# A nanobody against a Pseudomonas syringae helix-turn-helix protein

The surface covered by this nanobody consisted of a helix, the loop leading into it, and a patch of helix and loop nearer the C-terminus. It belonged to a DNA binding HTH domain-containing protein from the Pseudomonas syringae group.

Target sequence, possibly one domain of the protein: MPGRMPELQAAPDLGTHEMNAIITALKATHGNIRLAAKQLNVSRGGLYNKMNRFGLSADEFRSGPEC

Starting nanobody: QVQLVESGGGLVQAGGSLRLSCAASGRISLGYTLGWFRQAPGKEREIVGAIQWNSGNTYYADSVRGRVTISRDYAQNTVYLQMNSLKPEDTAVYYCAAAWITLDMSAITASDVKYWGQGTQVTVSS

In silico complex, binder last:
């Protein structure tokens, strides 16, 4: 792999869209991975693997007194 | 959990420059947007600008556009706010903030923020 990374301005737009979709589904389901995977039309295991790669935890989306 | 600690605030003359730093402790998710809000006395917190941690895409509020630059340092887990051509109306407490990524960064408000820093005072004298 080339080691040059001068700017991240042109970072993949698809990656931002994918991450936004996952976060939106997790917010909507309050961290319920099974329901979020169904909304995204992906397997539960597939969603879990992507969450791990992005550093997302279902606990960060569960309802509770956050403020 | 992420803790945010701001530094670099202080007193500066109008027309001057100041760089704020925000050090994060803990893992920053690729799904976070980090940024800066400010609050002048008697006013609500308002966004100054933000940077998506994963992509590096930036957003700047109209009131500061052209005068500020936000950058990040992955190795140091740190976000910087470089402010130039400072005006007295820039006087405020500046807060580092972290929120989940959105597709429209201009719509980010204080209610979207998941983690706040304690704030650092910036005072611009005429």

All structures and outcomes were computed, and none was confirmed by experiment. Each trial made replacements in the reference, meaning the best design up to that point, and was compared with it. Residues are numbered sequentially along each chain, without an antibody numbering scheme.

## The binder's three CDR loops

Trial 1, N54M+L103F, was predicted to bind worse than the starting design. It put methionine in CDR2 and an aromatic ring in CDR3. Neither design could be placed reliably on the target, so contacts could not explain the loss.

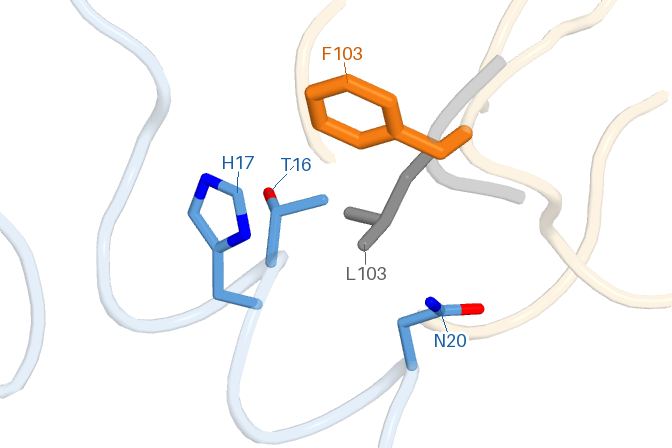
L103F beside target Thr16, His17 and Asn20, with the old side chain gray, the new one orange and target residues blue. Each close-up shows one of several predicted models, with close polar atoms joined by dashes; the discussion ignores those that don't recur across predictions.

Trial 2 combined S55E+L103Y and was inferior by the score, again without a dependable pose. Both aromatic replacements of binder Leu103 had fared poorly, but each came with a CDR2 change that could have been responsible.

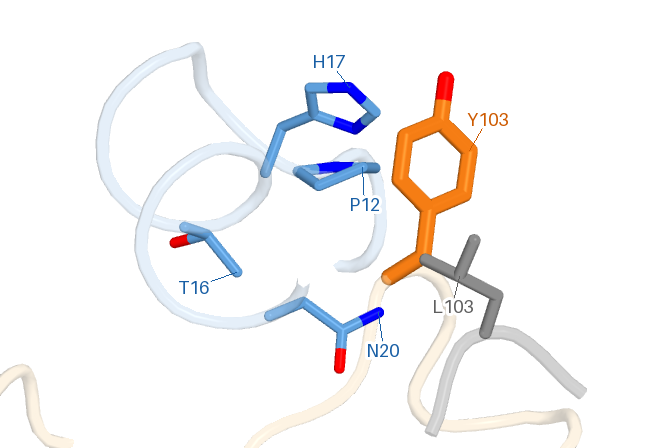
L103Y with target Pro12, Thr16, His17 and Asn20.

With R27Y+W100Q, trial 3 was expected to be a weaker binder. CDR1 lost a positive charge and CDR3 a large ring, and the uncertain placement left open which mattered.

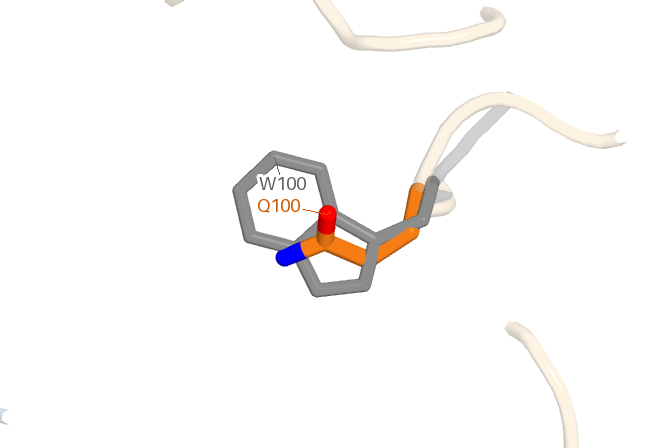
W100Q, with the old binder laid onto the new pose and no target residue near enough to draw.

Trial 4, R27L+N57T, left predicted binding about the same. These CDR1 and CDR2 changes did not settle the pose, and the starting design remained the reference.

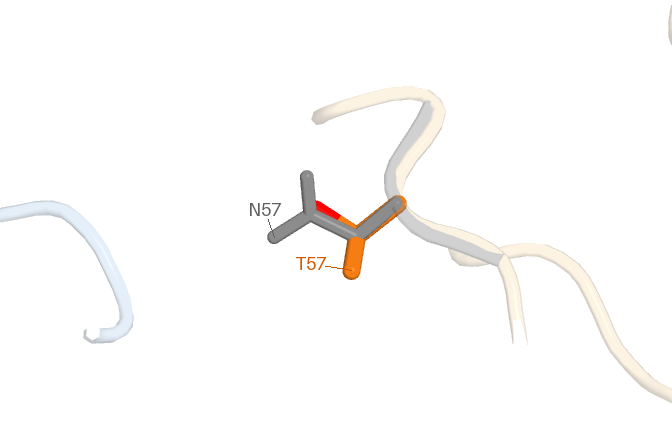
N57T, with the old binder overlaid on the new pose and no target residue within drawing range.

## CDR2 at the helix, CDR1 at the C-terminal patch

In trial 5, S55N was predicted to bind better and became the reference. The nanobody now took a defined pose, in which its Asn55 in CDR2 hydrogen-bonded to target Thr16. An asparagine amide reaches farther than a serine hydroxyl, which may have allowed this link to the helix.

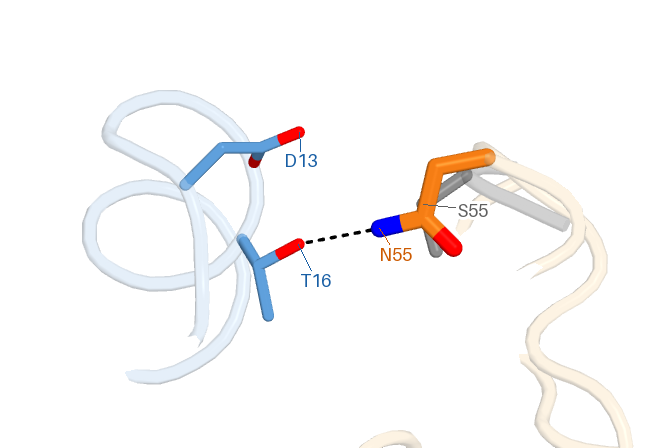
S55N near target Asp13 and Thr16, with the old binder laid onto the new pose.

The CDR1 pair in trial 6, S29R+Y32F, was inferior by the score. Binder Ser29 had hydrogen-bonded to the backbone of target Phe54, and binder Tyr32 to target Glu60. The new arginine lay against target Gly55, bonded to its backbone and formed a salt bridge with Glu60, while Phe32 made no lasting contact. Binder Leu30 also lost its backbone-to-backbone hydrogen bond with target Phe54. The added charge pair apparently could not make up for the lost bonds.

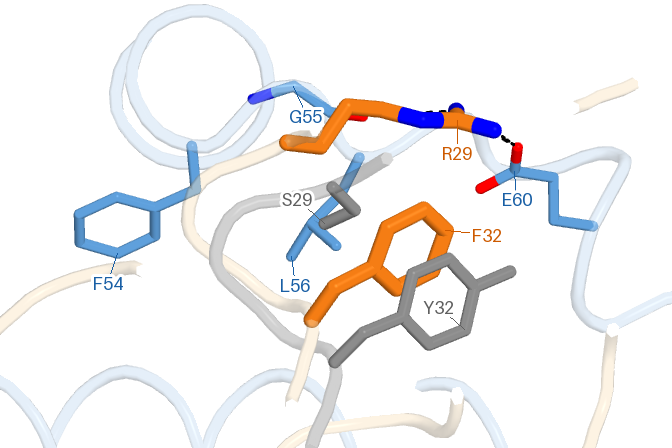
S29R+Y32F with target Phe54, Gly55, Leu56 and Glu60.

## CDR3 along the target helix

Trial 7, I101G, was expected to be a far weaker binder. Binder Ile101 had rested against target Thr16 and Met19, and with glycine the pose became uncertain. Removing the side chain probably cost hydrophobic packing and may also have loosened CDR3.

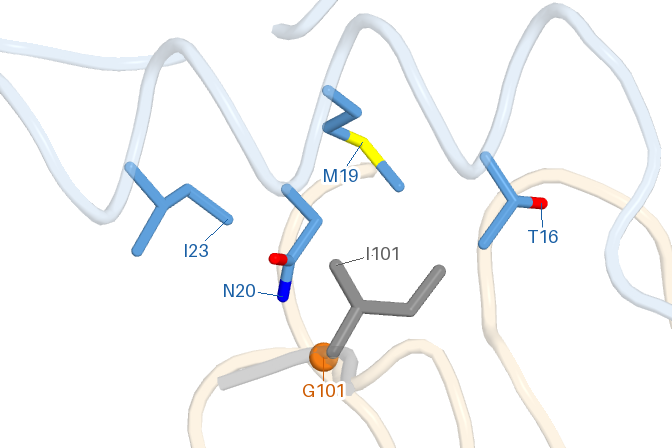
I101G with target Thr16, Met19, Asn20 and Ile23.

Y59N+L103P, in trial 8, was predicted to bind much worse. Binder Tyr59 in CDR2 had only grazed target Gln9, whereas binder Leu103 had nestled among target Pro12, Thr16, His17 and Asn20. The variant had no reliable placement. Proline, which shortens the side chain's reach and constrains the backbone, seemed the likelier cause, though it was not tested alone.

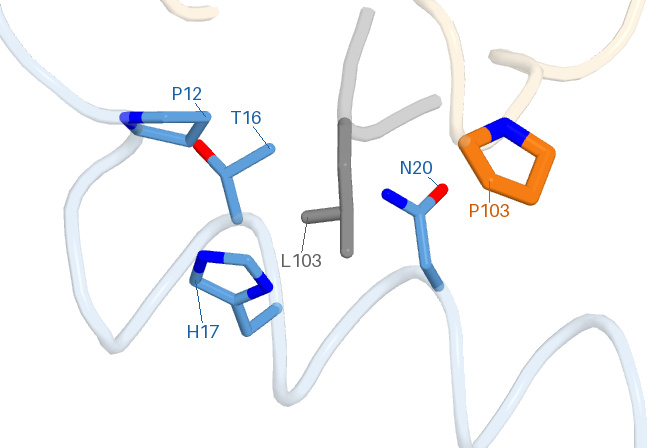
L103P with target Pro12, Thr16, His17 and Asn20.

Trial 9 introduced R27F+L103K and was far inferior by the score. Binder Arg27 had made no consistent target contact, so the loss of a defined pose pointed more toward position 103. Lysine may have brought a charge that was costly to bury where leucine had packed.

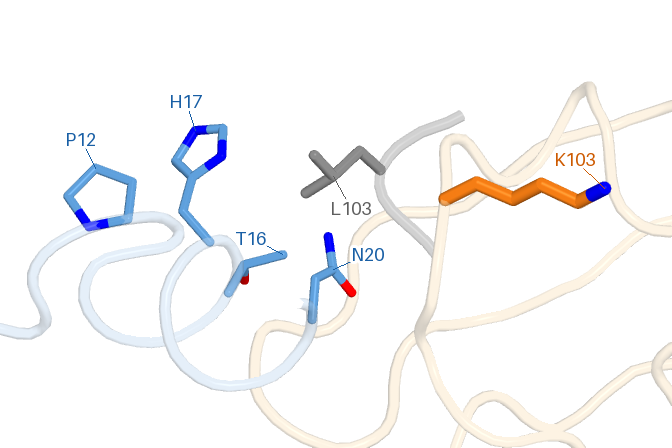
L103K beside target Pro12, Thr16, His17 and Asn20.

## Across the C-terminal patch and the helix

Trial 10, Y32F+Y115H, was about level with the reference by the score and was not kept. Without its hydroxyl, binder residue 32 lost the hydrogen bond to target Glu60 and merely brushed it. Neither side chain at binder position 115 engaged the target steadily. The Tyr32 bond thus looked dispensable, which cast suspicion on S29R in trial 6.

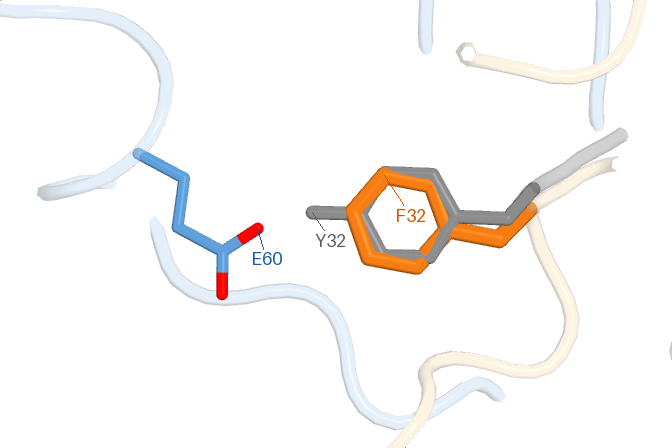
Y32F with target Glu60.

The replacements of trial 11, S29A+N54V, gave a design expected to be a much weaker binder. Binder Ser29 had bonded to the backbone of target Phe54, while binder Asn54 had bonded to target Thr16 and leaned on Met19. Neither new side chain can form hydrogen bonds, and the pose became unreliable. The two effects could not be separated.

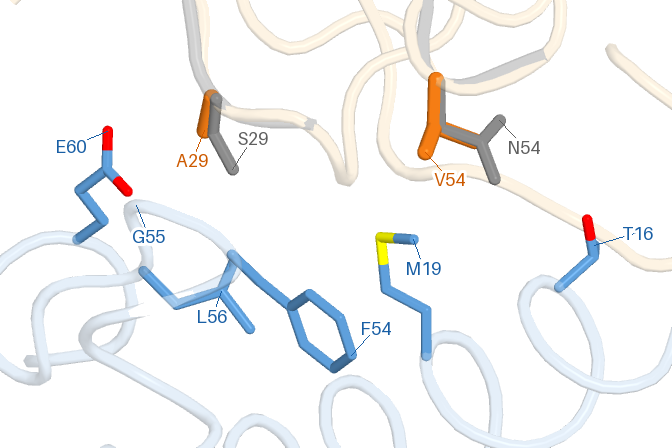
S29A+N54V laid onto the earlier design's pose, with target Thr16, Met19, Phe54, Gly55, Leu56 and Glu60.

Trial 12, N55V+W100F, was predicted to bind worse. Binder Trp100 had spanned target Ile23 and Lys27 on the helix and Leu56, Glu60 and Phe61 in the patch. Phenylalanine offers less surface for that bridge, and valine cannot reproduce the bond from binder Asn55 to target Thr16. Either could explain why no clear pose remained.

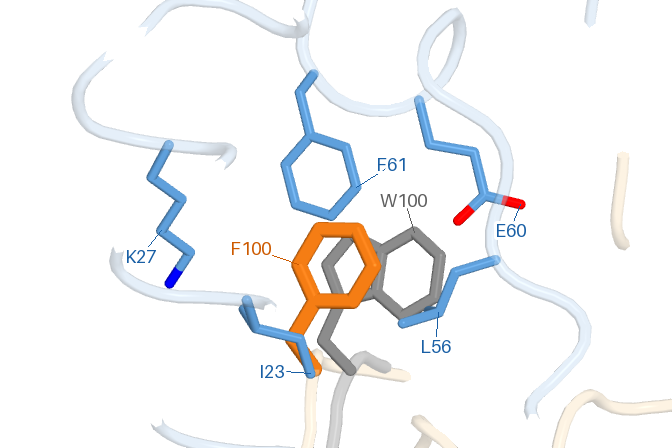
W100F with target Ile23, Lys27, Leu56, Glu60 and Phe61.

## Around target Thr16 and Met19

Q52R, in trial 13, was superior by the score and joined S55N in the reference. Binder Gln52 in CDR2 had scarcely reached target Thr16, whereas arginine packed against it. No salt bridge appeared, so the benefit probably came from length more than charge.

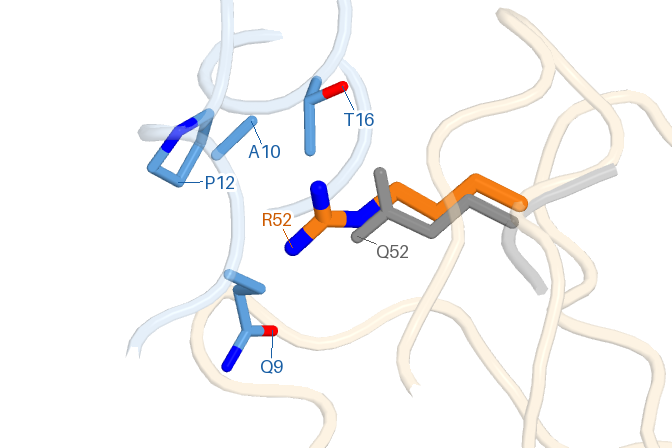
Q52R with target Gln9, Ala10, Pro12 and Thr16.

Trial 14, N54L+I101L, was expected to be a stronger binder, and both replacements were carried forward. Binder residue 54 gave up its hydrogen bond to target Thr16 and, as leucine, packed against the nonpolar Met19. Binder Leu101 kept isoleucine's contacts with target Thr16 and Met19 and added Asn20. Elsewhere, binder Tyr115 gained a hydrogen bond to target Glu60. A closer hydrophobic fit along the helix was a plausible reason, although neither leucine could be credited alone.

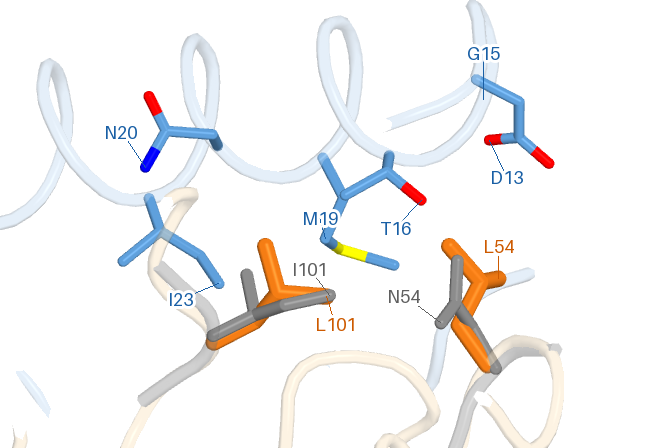
N54L+I101L with target Asp13, Gly15, Thr16, Met19, Asn20 and Ile23.

## The CDR1 and CDR2 flanks

Trial 15 paired S29I+T102S and was predicted to bind far worse. Binder Ser29 had been bonded to the backbone of target Phe54 and Gly55, but isoleucine only rested on Gly55. The bonds from binder Leu30 to target Phe54 and from binder Tyr115 to target Glu60 also disappeared. Binder residue 102 grazed target Asn20 both before and after, so losing the small polar side chain at 29 was the more likely cause.

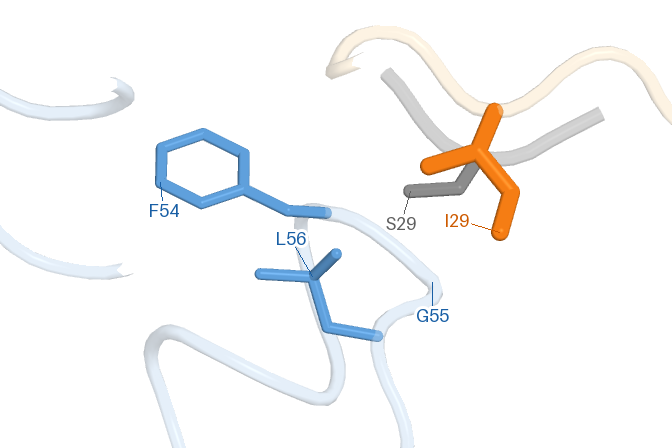
S29I with target Phe54, Gly55 and Leu56.

In trial 16, Y32M+L34M was superior by the score and became the reference. The bond from binder Tyr32 to target Glu60 was lost, and neither CDR1 methionine held a steady contact with the target, nor had Leu34. The contacts did not explain this gain.

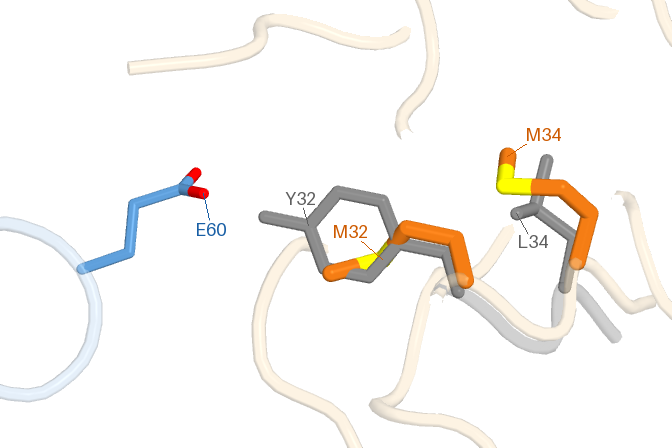
Y32M+L34M with target Glu60.

Trial 17, L54F, was expected to be a much weaker binder and was not kept. Binder Leu54 had packed against target Met19, and the ring touched Gly15 and Thr16 as well. Wider contact did not mean a better fit, perhaps because the bulky, rigid ring crowded the start of the helix.

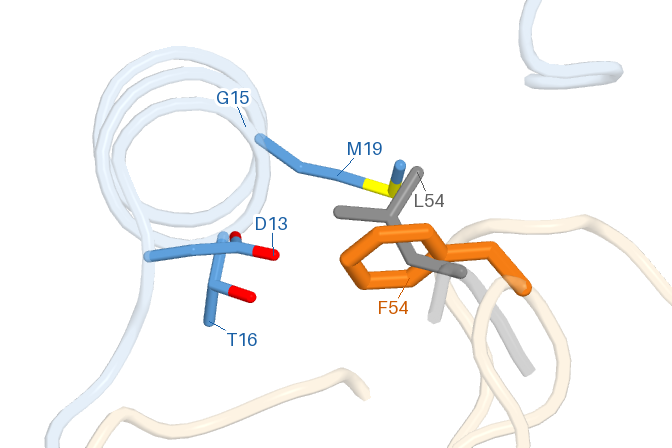
L54F with target Asp13, Gly15, Thr16 and Met19.

## The whole interface

The best design was that of trial 16, carrying Y32M+L34M+Q52R+N54L+S55N+I101L. It was predicted to bind far better than the start, and its interface was modelled with moderate confidence.

Final nanobody: QVQLVESGGGLVQAGGSLRLSCAASGRISLGMTMGWFRQAPGKEREIVGAIRWLNGNTYYADSVRGRVTISRDYAQNTVYLQMNSLKPEDTAVYYCAAAWLTLDMSAITASDVKYWGQGTQVTVSS

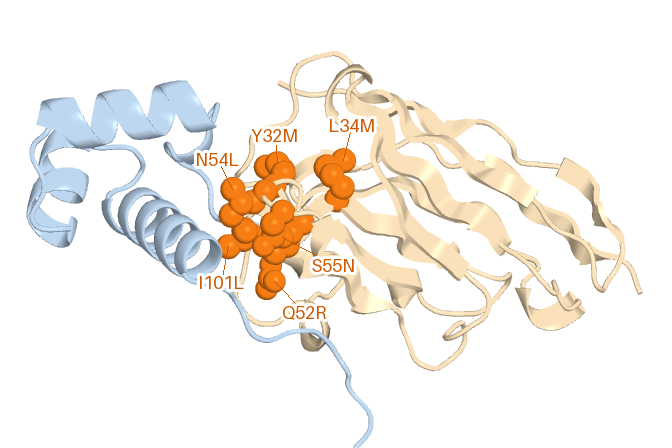
The final complex, with the target pale blue, the binder pale orange and side chains that differ from the start as orange spheres.

Along the target helix, the predictions favored medium-sized aliphatic side chains: binder Leu54 against Met19, Leu101 across Thr16, Met19 and Asn20, and Leu103 where the preceding loop met the helix. Target Thr16 also accepted packing from the long binder Arg52 and a hydrogen bond with the amide of Asn55. The broad ring of binder Trp100 bridged the helix and the C-terminal patch.

At the edges, the predictions favored hydrogen bonds. The small binder Ser29 and the backbone of Leu30 held the target backbone around Phe54, and binder Lys114 and Tyr115 bonded to target Glu60. Binder Asp104 and the backbone of Met105, both never varied, bonded to target Gln9. Methionines at binder positions 32 and 34 were favored as a pair, without a clear contact role.

The clearest things to avoid, by these predictions, were glycine at binder position 101 and phenylalanine at 54, each tested alone. Every design that replaced binder Ser29, Trp100 or Leu103, or put valine at 54 or 55, was also predicted to bind worse, although all of that evidence came from paired replacements.